Designing a nanobody against alkylmercury lyase

The target is an alkylmercury lyase sequence from Dactylosporangium, possibly a single domain: MGARFAVELLLVRHCPNADAARRLLTESLDALGLDVAVVERVGEFPSPTIVVAGRDVVTGDVPASGVTACRLDLPTRSQIELALQSAMQSGNVDTAAPSCGVNAPTGTQ

The starting binder is a nanobody of 115 residues: QVQLVESGGGLVQAGGSLRLSCAASGFTVGDNLMAWYRQAPGKEREWVAAIFSLTGFTKYADSVKGRFTISRDNAKNTVYLQMNSLKPEDTAVYYCYVLYGRPYWGQGTQVTVSA

The predicted pose of the binder on its target:
């Protein structure tokens, strides 16, 4: 794996802000030289939600699910940048699963 | 109107140094994500370094880490790339970049490193 953290884009079907969020996210990743695949998920989410290392870039919390809504608090470039910076800096700290004897660690640094 | 004007390229022997400048207008350098890319003949453009907007955190491609330094001078609205310990494989056209609503590119400045 190239990146030490996951990046996700959570959407509802026919979300009017999906393309703008996707473009902003991918352009931010490119500009930072991050070779990470964005996993898009369409389902019951506040839309659009950008998730970096398991956290919604807008709220800082675990992303909500089970709600189908267009959110008003749209992700901004600064929120994406700060979330990516934080995830990269946390990658310098070992985040491997806390289990002894696992095979090849997944998500280890 | 957004403009990026690179300068400071040239011919230098391996082991030498160059400092590239990117003079920006139409936006504030310190408020925007800025980067340097390069493109060698016959190759795809590659990311070299970036400086984060408000924090000023910097990130480098592995191939240049420890040799190149990106910086900015907000008073001059200018981004720099200090290139030390240059190698022939650093030969390329270097482009300044800003993400200001959308990507903008400078015209490029040629860097040639001779053995």
């Amino acid at each position: 794996m190239g990146a030490r953290f996951a990046v996700e884009l959570l959407l509802v079907r026919h979300c009017p802000n999906a393309d703008a969020a996707r473009r902003l996210l991918t352009e931010s990743l490119d500009a930072l030289g991050l070779d990470v695949a964005v996993v898009e998920r369409v389902g019951e989410f506040p839309s659009p939600t950008i998730v970096v290392a398991g956290r919604d870039v807008v709220t800082g919390d675990v992303p909500a699910s089970g709600v189908t809504a267009c959110r008003l608090d749209l992700p901004t470039r600064s929120q994406i940048e700060l979330a990516l910076q934080s995830a990269m800096q946390s990658g310098n700290v070992d985040t491997a699963a806390p289990s002894c004897g696992v095979n090849a660690p997944t998500g280890t640094q | 109107q957004v403009q990026l004007v690179e300068s400071g390229g040239g011919l230098v022997q391996a082991g030498g140094s160059l400092r590239l400048s990117c003079a920006a207008s139409g936006f504030t350098v310190g408020d925007n994500l800025m980067a340097w890319y390069r493109q060698a003949p016959g190759k795809e453009r590659e990311w070299v370094a970036a400086i984060f907007s408000l924090t000023g955190f910097t990130k480098y491609a592995d191939s240049v880490k420890g040799r190149f330094t990106i910086s900015r001078d907000n008073a001059k609205n200018t981004v720099y790339l200090q290139m030390n310990s240059l190698k022939p494989e650093d030969t390329a056209v270097y482009y300044c970049y800003v993400l200001y609503g959308r990507p903008y590119w400078g015209q490029g400045t040629q860097v040639t490193v001779s053995a």

The site spans two helical stretches of the target, Glu27 to Leu32 and Arg77 to Gln89, plus the loop residues Gly33 and Leu34. The binder meets it with all three CDR loops and with framework residues Tyr37 and Trp47. Numbering runs sequentially along each chain, not by an antibody scheme.

Every structure and binding outcome here is computed, and none is measured. Each trial mutates the parent sequence, meaning the best design so far, and is compared with it.

Trial 1. Does the N32D, F52H variant enhance binding to the target? Prediction: No, it greatly reduces binding. In the parent, binder Phe52 in CDR2 rests against target Leu32, Glu81, Gln85 and Met88, while Asn32 in CDR1 grazes target Arg77. The variant has no reliable pose. A polar histidine may suit that partly greasy patch poorly, but the new aspartate could share the blame.

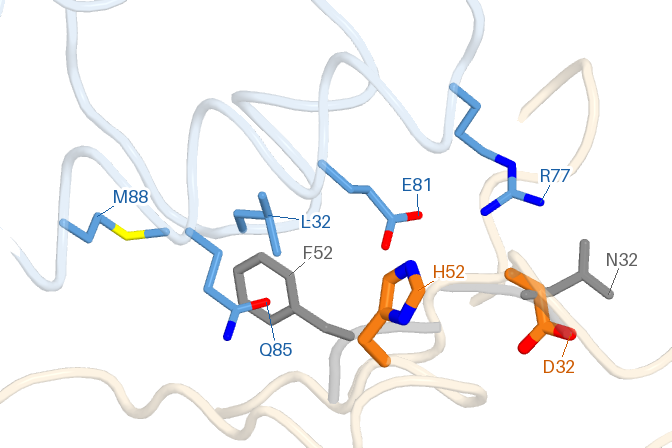
F52H and N32D overlaid on the parent's pose, with old side chains gray, new ones orange, and target Leu32, Arg77, Glu81, Gln85 and Met88 blue. The close-ups each come from a single predicted structure, whose polar contacts are dashed; the description keeps to bonds found in a majority of the models.

Trial 2. Do D31S, L33Y and L99F together compromise binding? Prediction: Yes, severely. The parent's Leu33 in CDR1 sits on target Ala31, Leu32 and Glu81, and its Leu99 in CDR3 on target Glu27, Ser28 and Arg77. Binder Asp31 hydrogen-bonds to that arginine through the backbone. No dependable complex emerges, perhaps because aromatic rings crowd spaces that fit leucine.

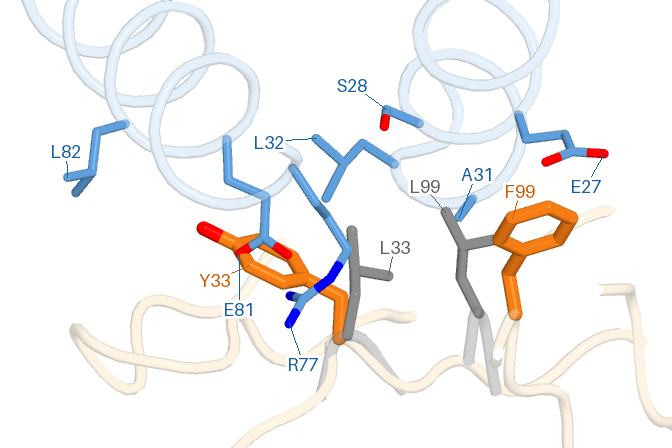
L33Y and L99F overlaid on the parent's pose, near target Glu27, Ala31, Leu32, Arg77 and Glu81.

Trial 3. Is the L33N, F52L, L99I variant an improvement over the parent sequence? Prediction: No, it is a large step backward. Three of the binder's packing residues change at once, and the model cannot place it with confidence. Polar asparagine beside target Ala31 and Leu32 is a plausible cause, though no mutation is tested separately.

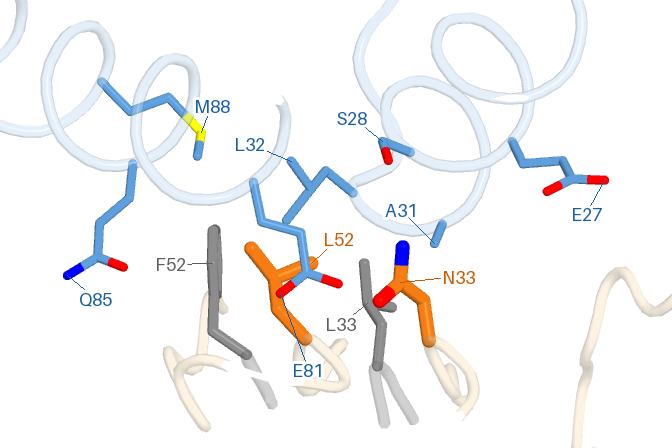
L33N and F52L, with target Ala31, Leu32, Glu81, Gln85 and Met88.

Trial 4. Is binding preserved in the S53G variant? Prediction: No, it is reduced. Binder Ser53 in CDR2 hydrogen-bonds to target Arg77 and Glu81, with an additional backbone bond to Glu81. Glycine has no hydroxyl and only brushes the glutamate, so the lost bonds probably explain the decline.

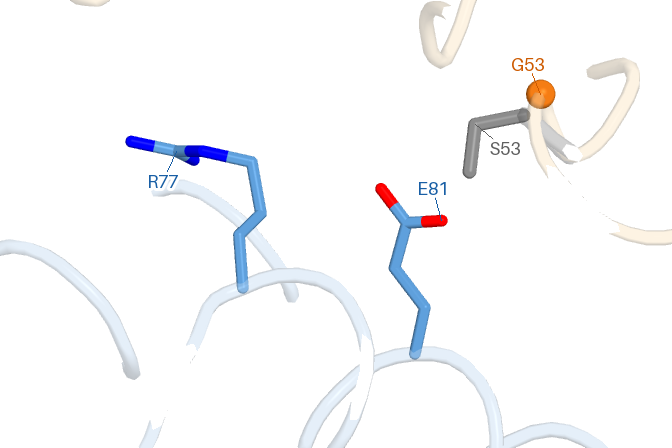
S53G, with target Arg77 and Glu81.

Trial 5. True or false: with L54G, the binder no longer binds as well as the parent sequence. Prediction: True, it binds far less well. Binder Leu54 in CDR2 makes only glancing contact with target Ser78, yet the glycine variant has no trustworthy pose. So small a contact does not explain the result. Glycine may make the loop too flexible to position its neighbors.

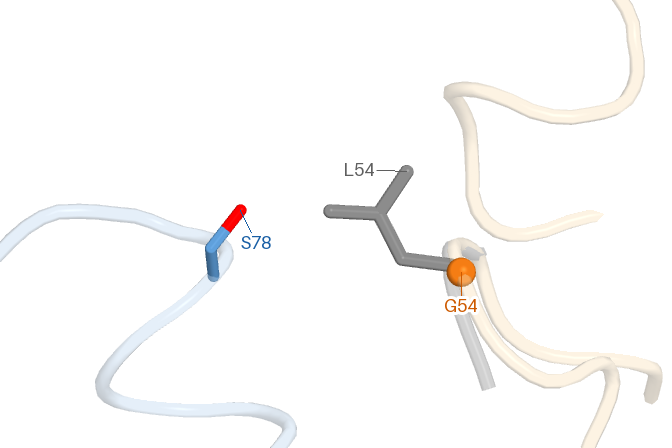
L54G overlaid on the parent's pose, beside target Ser78.

Trial 6. Does F52S make the association less stable? Prediction: Yes, much less stable. Serine is too short and polar to replace the binder's ring against target Leu32, Glu81, Gln85 and Met88, and no convincing pose is found. Since this mutation comes alone, it suggests that position 52 needs hydrophobic bulk.

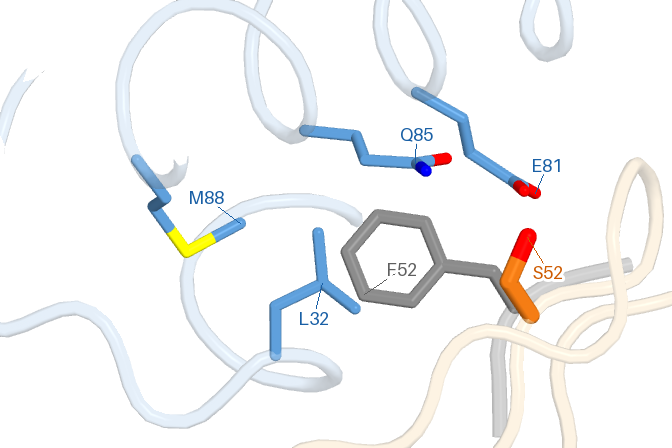
F52S overlaid on the parent's pose, with target Leu32, Glu81, Gln85 and Met88.

Trial 7. Does the F52I, R102S variant enhance binding? Prediction: Yes, it enhances binding. Binder Ile52 keeps the packing against target Leu32, Glu81 and Gln85, though it gives up Met88. In CDR3, Ser102 loses the arginine's faint contact with target Glu27. Elsewhere, binder Asn32 gains a hydrogen bond to target Arg77, and binder Ser53 loses its backbone bond to target Glu81.

A compact hydrophobe seems sufficient at position 52, but either mutation could account for the gain. Both enter the parent sequence.

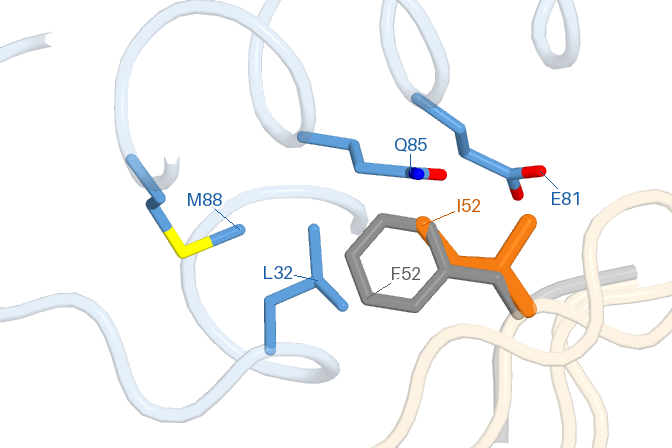
F52I, with target Leu32, Glu81, Gln85 and Met88.

Trial 8. Does G101D compromise binding? Prediction: It doesn't; it strengthens it. Neither glycine nor aspartate at this CDR3 position touches the target consistently, and binder Asp31 loses its backbone bond to target Arg77. The contacts therefore do not explain the gain. Aspartate might steady the loop or attract that arginine from a distance. G101D is carried forward.

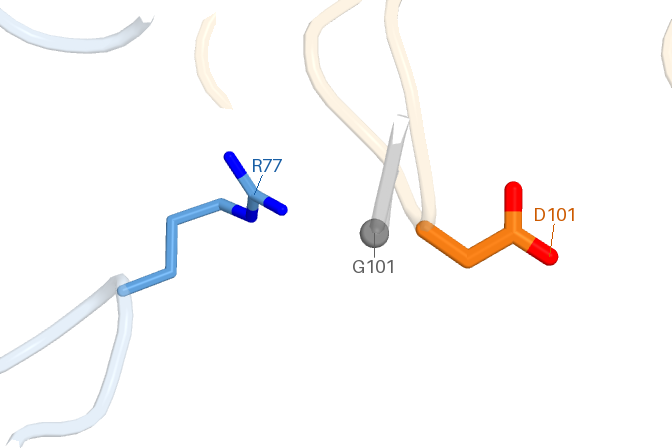
G101D, with target Arg77.

Trial 9. Is the P103L variant an improvement over the parent sequence? Prediction: No, it is a step backward. Both proline and leucine at this CDR3 position lie against target Glu27, so the contacts offer no explanation. Proline restricts the backbone, and that stiffness may help hold the loop in shape.

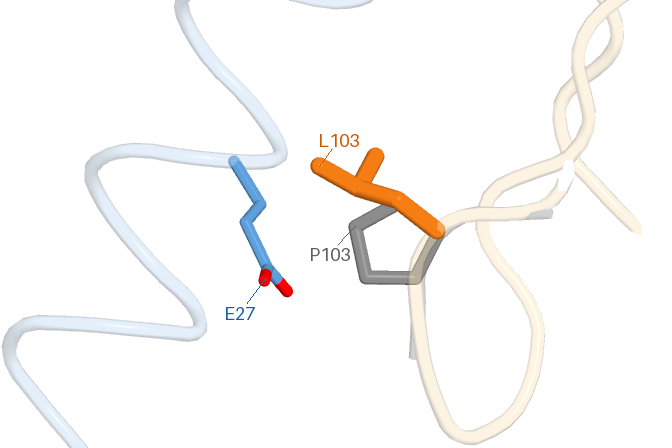
P103L, with target Glu27.

Trial 10. Is binding preserved in the I52F, L99Q variant? Prediction: No, it is sharply reduced. Binder Phe52 reaches target Met88 again, and Ser53 regains hydrogen bonds to target Glu81. Binder Gln99 still lies on target Glu27 and Arg77, and now hydrogen-bonds to Ser28 where leucine packed against it. Meanwhile, binder Phe57 leaves target Met88, and Lys59 loses a bond to the backbone of target Gly33 while picking up target Met1.

New hydrogen bonds do not guarantee a better design. A partly buried amide must pay for shedding water, although the return to phenylalanine may also contribute.

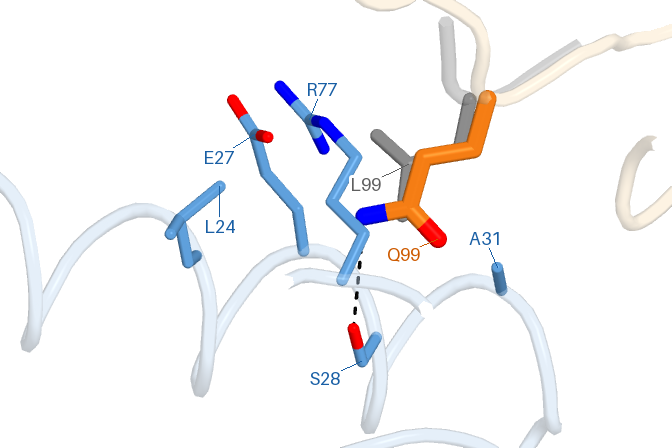
L99Q, with target Leu24, Glu27, Ser28, Ala31 and Arg77.

Trial 11. True or false: with L54I, Y97L and S102R, the binder no longer binds as well as the parent sequence. Prediction: False; it binds better now. Binder Ile54 lightly touches target Ser78, where leucine had no lasting contact in this parent, and the restored Arg102 skims target Arg77. At the base of CDR3, Leu97 only grazes target Ala31, on which tyrosine had packed. Binder Leu99 shifts its packing from target Ser28 to Ala31.

The smaller residue at 97 may let Leu99 settle more snugly, but the credit cannot be divided. All three mutations join the parent sequence.

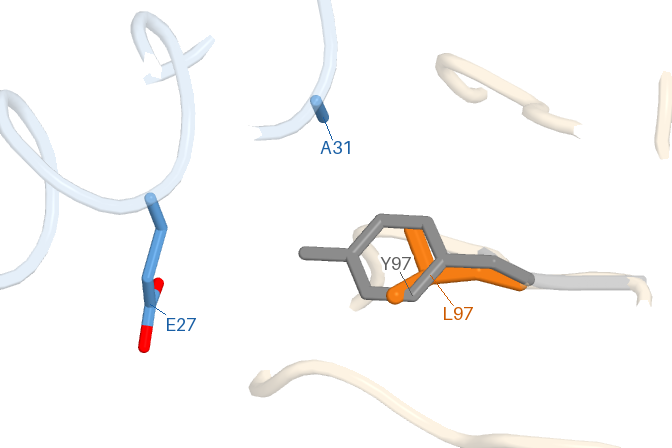
Y97L, with target Glu27 and Ala31.

Trial 12. Does L33H make the association less stable? Prediction: Yes, far less stable. Binder Leu33 covers target Ala31, Leu32 and Glu81, and with histidine the pose becomes unreliable. This single mutation implicates position 33 directly. A flat, polar ring probably fits poorly on the small nonpolar patch.

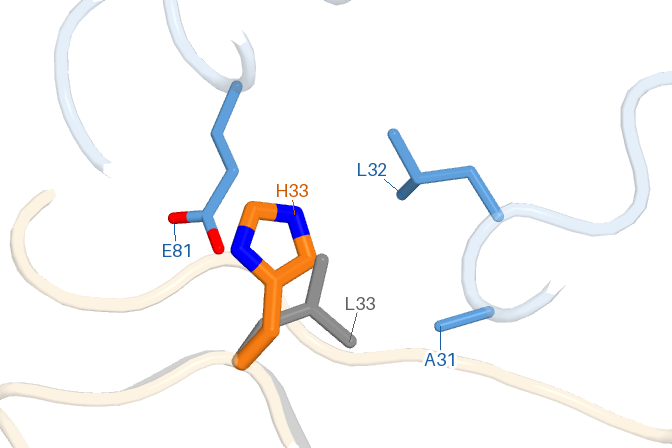
L33H overlaid on the parent's pose, with target Ala31, Leu32 and Glu81.

Trial 13. Does the I52R variant enhance binding? Prediction: No, it reduces binding drastically. Arginine could in principle pair with target Glu81, but binder Ile52 also lies against target Leu32 and Gln85, and the variant yields no credible pose. Forcing a long, charged side chain into this space likely costs more than a salt bridge could repay.

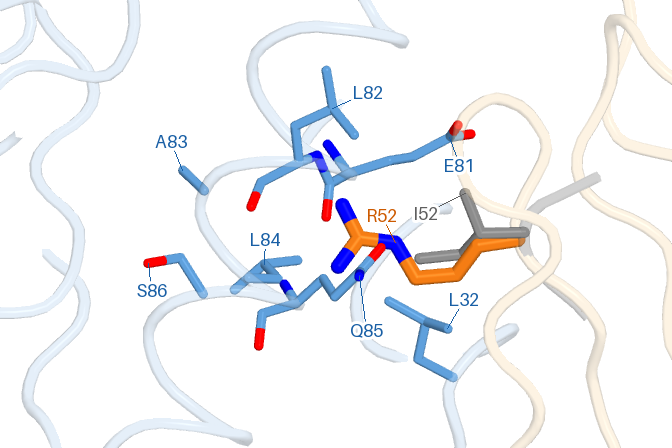
I52R overlaid on the parent's pose, near target Leu32, Glu81, Leu82 and Gln85.

Trial 14. Do L99V and Y100H compromise binding? Prediction: Yes, heavily. Binder Val99 loses leucine's packing on target Glu27, Ala31 and Arg77, leaving a backbone hydrogen bond to the arginine. Next door, His100 keeps the backbone bond that tyrosine makes to the same residue. Binder Asn32 gains a bond to target Arg77, and Leu97 replaces Trp47 in packing on target Ala31, but binder Lys59 loses its bond to target Gly33. Valine's shorter reach is the likelier cause, though it is not isolated.

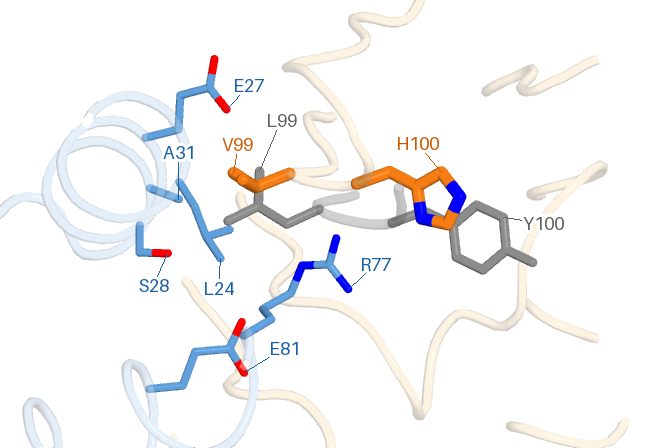
L99V and Y100H, with target Glu27, Ser28, Ala31, Arg77 and Glu81.

Trial 15. Is the L33T, A35P, K59S variant an improvement over the parent sequence? Prediction: No, it falls far behind. Binder Thr33 trades leucine's packing for a hydrogen bond to target Glu81, while Pro35 presses more closely on target Ala31 than alanine does. In CDR2, Ser59 loses lysine's bonds to the backbone of target Leu32 and Gly33 and retains little contact with Met88. Binder Ala50 also comes away from target Leu32, and Ile52 from target Glu81. Together, the mutations appear to dismantle the grip around target Leu32.

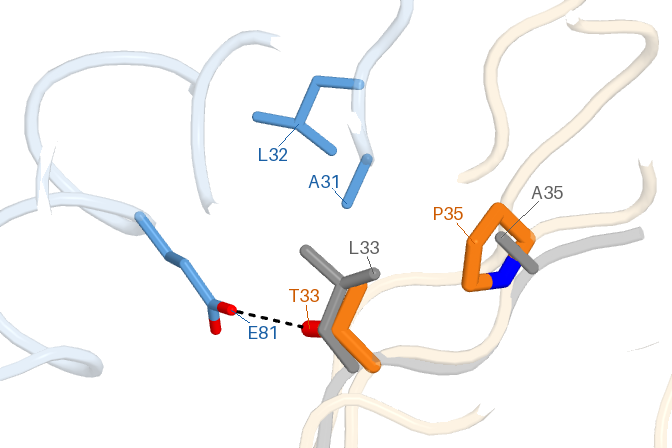
L33T and A35P, with target Ala31, Leu32 and Glu81.

Trial 16. Is binding preserved in the L33Y, I52F, Y100D variant? Prediction: No, it is greatly reduced. The parent's Leu33 and Ile52 both rest on target Leu32 and Glu81, so two rings may compete for the same space. Binder Asp100 might be expected to suit target Arg77, which Tyr100 bonds through the backbone, but no confident complex forms to show it.

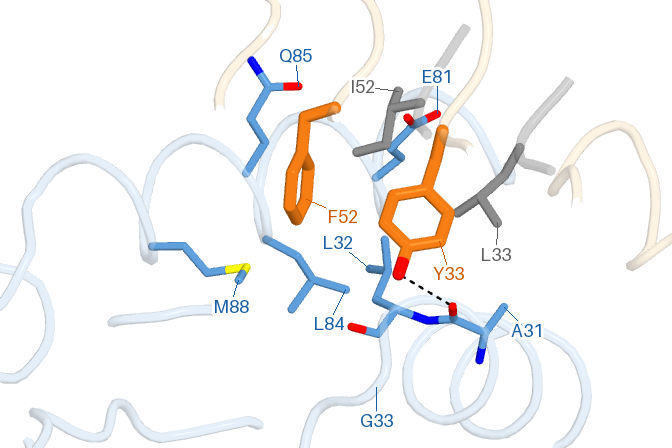
L33Y and I52F overlaid on the parent's pose, near target Ala31, Leu32, Glu81, Gln85 and Met88.

Trial 17. True or false: with R102K, the binder no longer binds as well as the parent sequence. Prediction: False; it binds about as well. Arginine and lysine carry the same charge, and each only brushes target Arg77, consistent with a tolerant position at the binder's edge. The parent keeps Arg102.

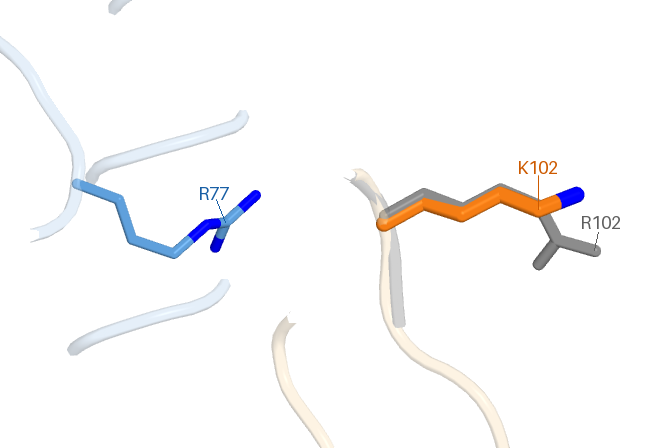
R102K, with target Arg77.

The best design is the one from trial 11, which differs from the start by F52I, L54I, Y97L and G101D: QVQLVESGGGLVQAGGSLRLSCAASGFTVGDNLMAWYRQAPGKEREWVAAIISITGFTKYADSVKGRFTISRDNAKNTVYLQMNSLKPEDTAVYYCLVLYDRPYWGQGTQVTVSA

It has a confidently modelled interface and is predicted to bind far better than the starting nanobody.

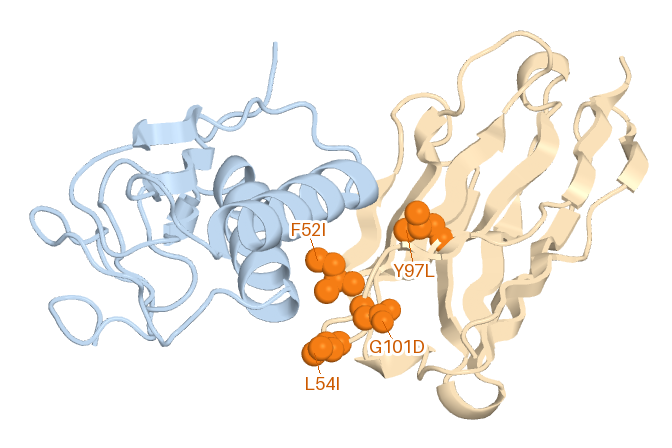
The whole final complex, with the target pale blue, the binder pale orange, and side chains that differ from the start as orange spheres.

For this target, the predictions favor a compact hydrophobic cover over its Ala31 and Leu32, extending to Glu81 and Gln85. Binder Leu33 and Ile52 provide it, supported by Trp47 and Ala50. Binder Leu99 spans target Glu27, Ala31 and Arg77, and binder Phe57 covers target Gln85, Met88 and Gln89. Every variant that replaces Leu33 or Leu99 fares much worse, though only L33H makes such a change alone.

Around this core, the favored design hydrogen-bonds to the target backbone from Asp30 to Gly33 through binder Tyr37, Trp47 and Lys59, none of which is mutated alone. Binder Thr55 bonds to target Gln85, and the backbone of Tyr100 to target Arg77. The predictions also favor binder Asp101 and Pro103, with either arginine or lysine at 102. They argue against glycine at binder positions 53 and 54, and against polar or charged side chains at 33 and 52, even where target Glu81 seems to offer a partner.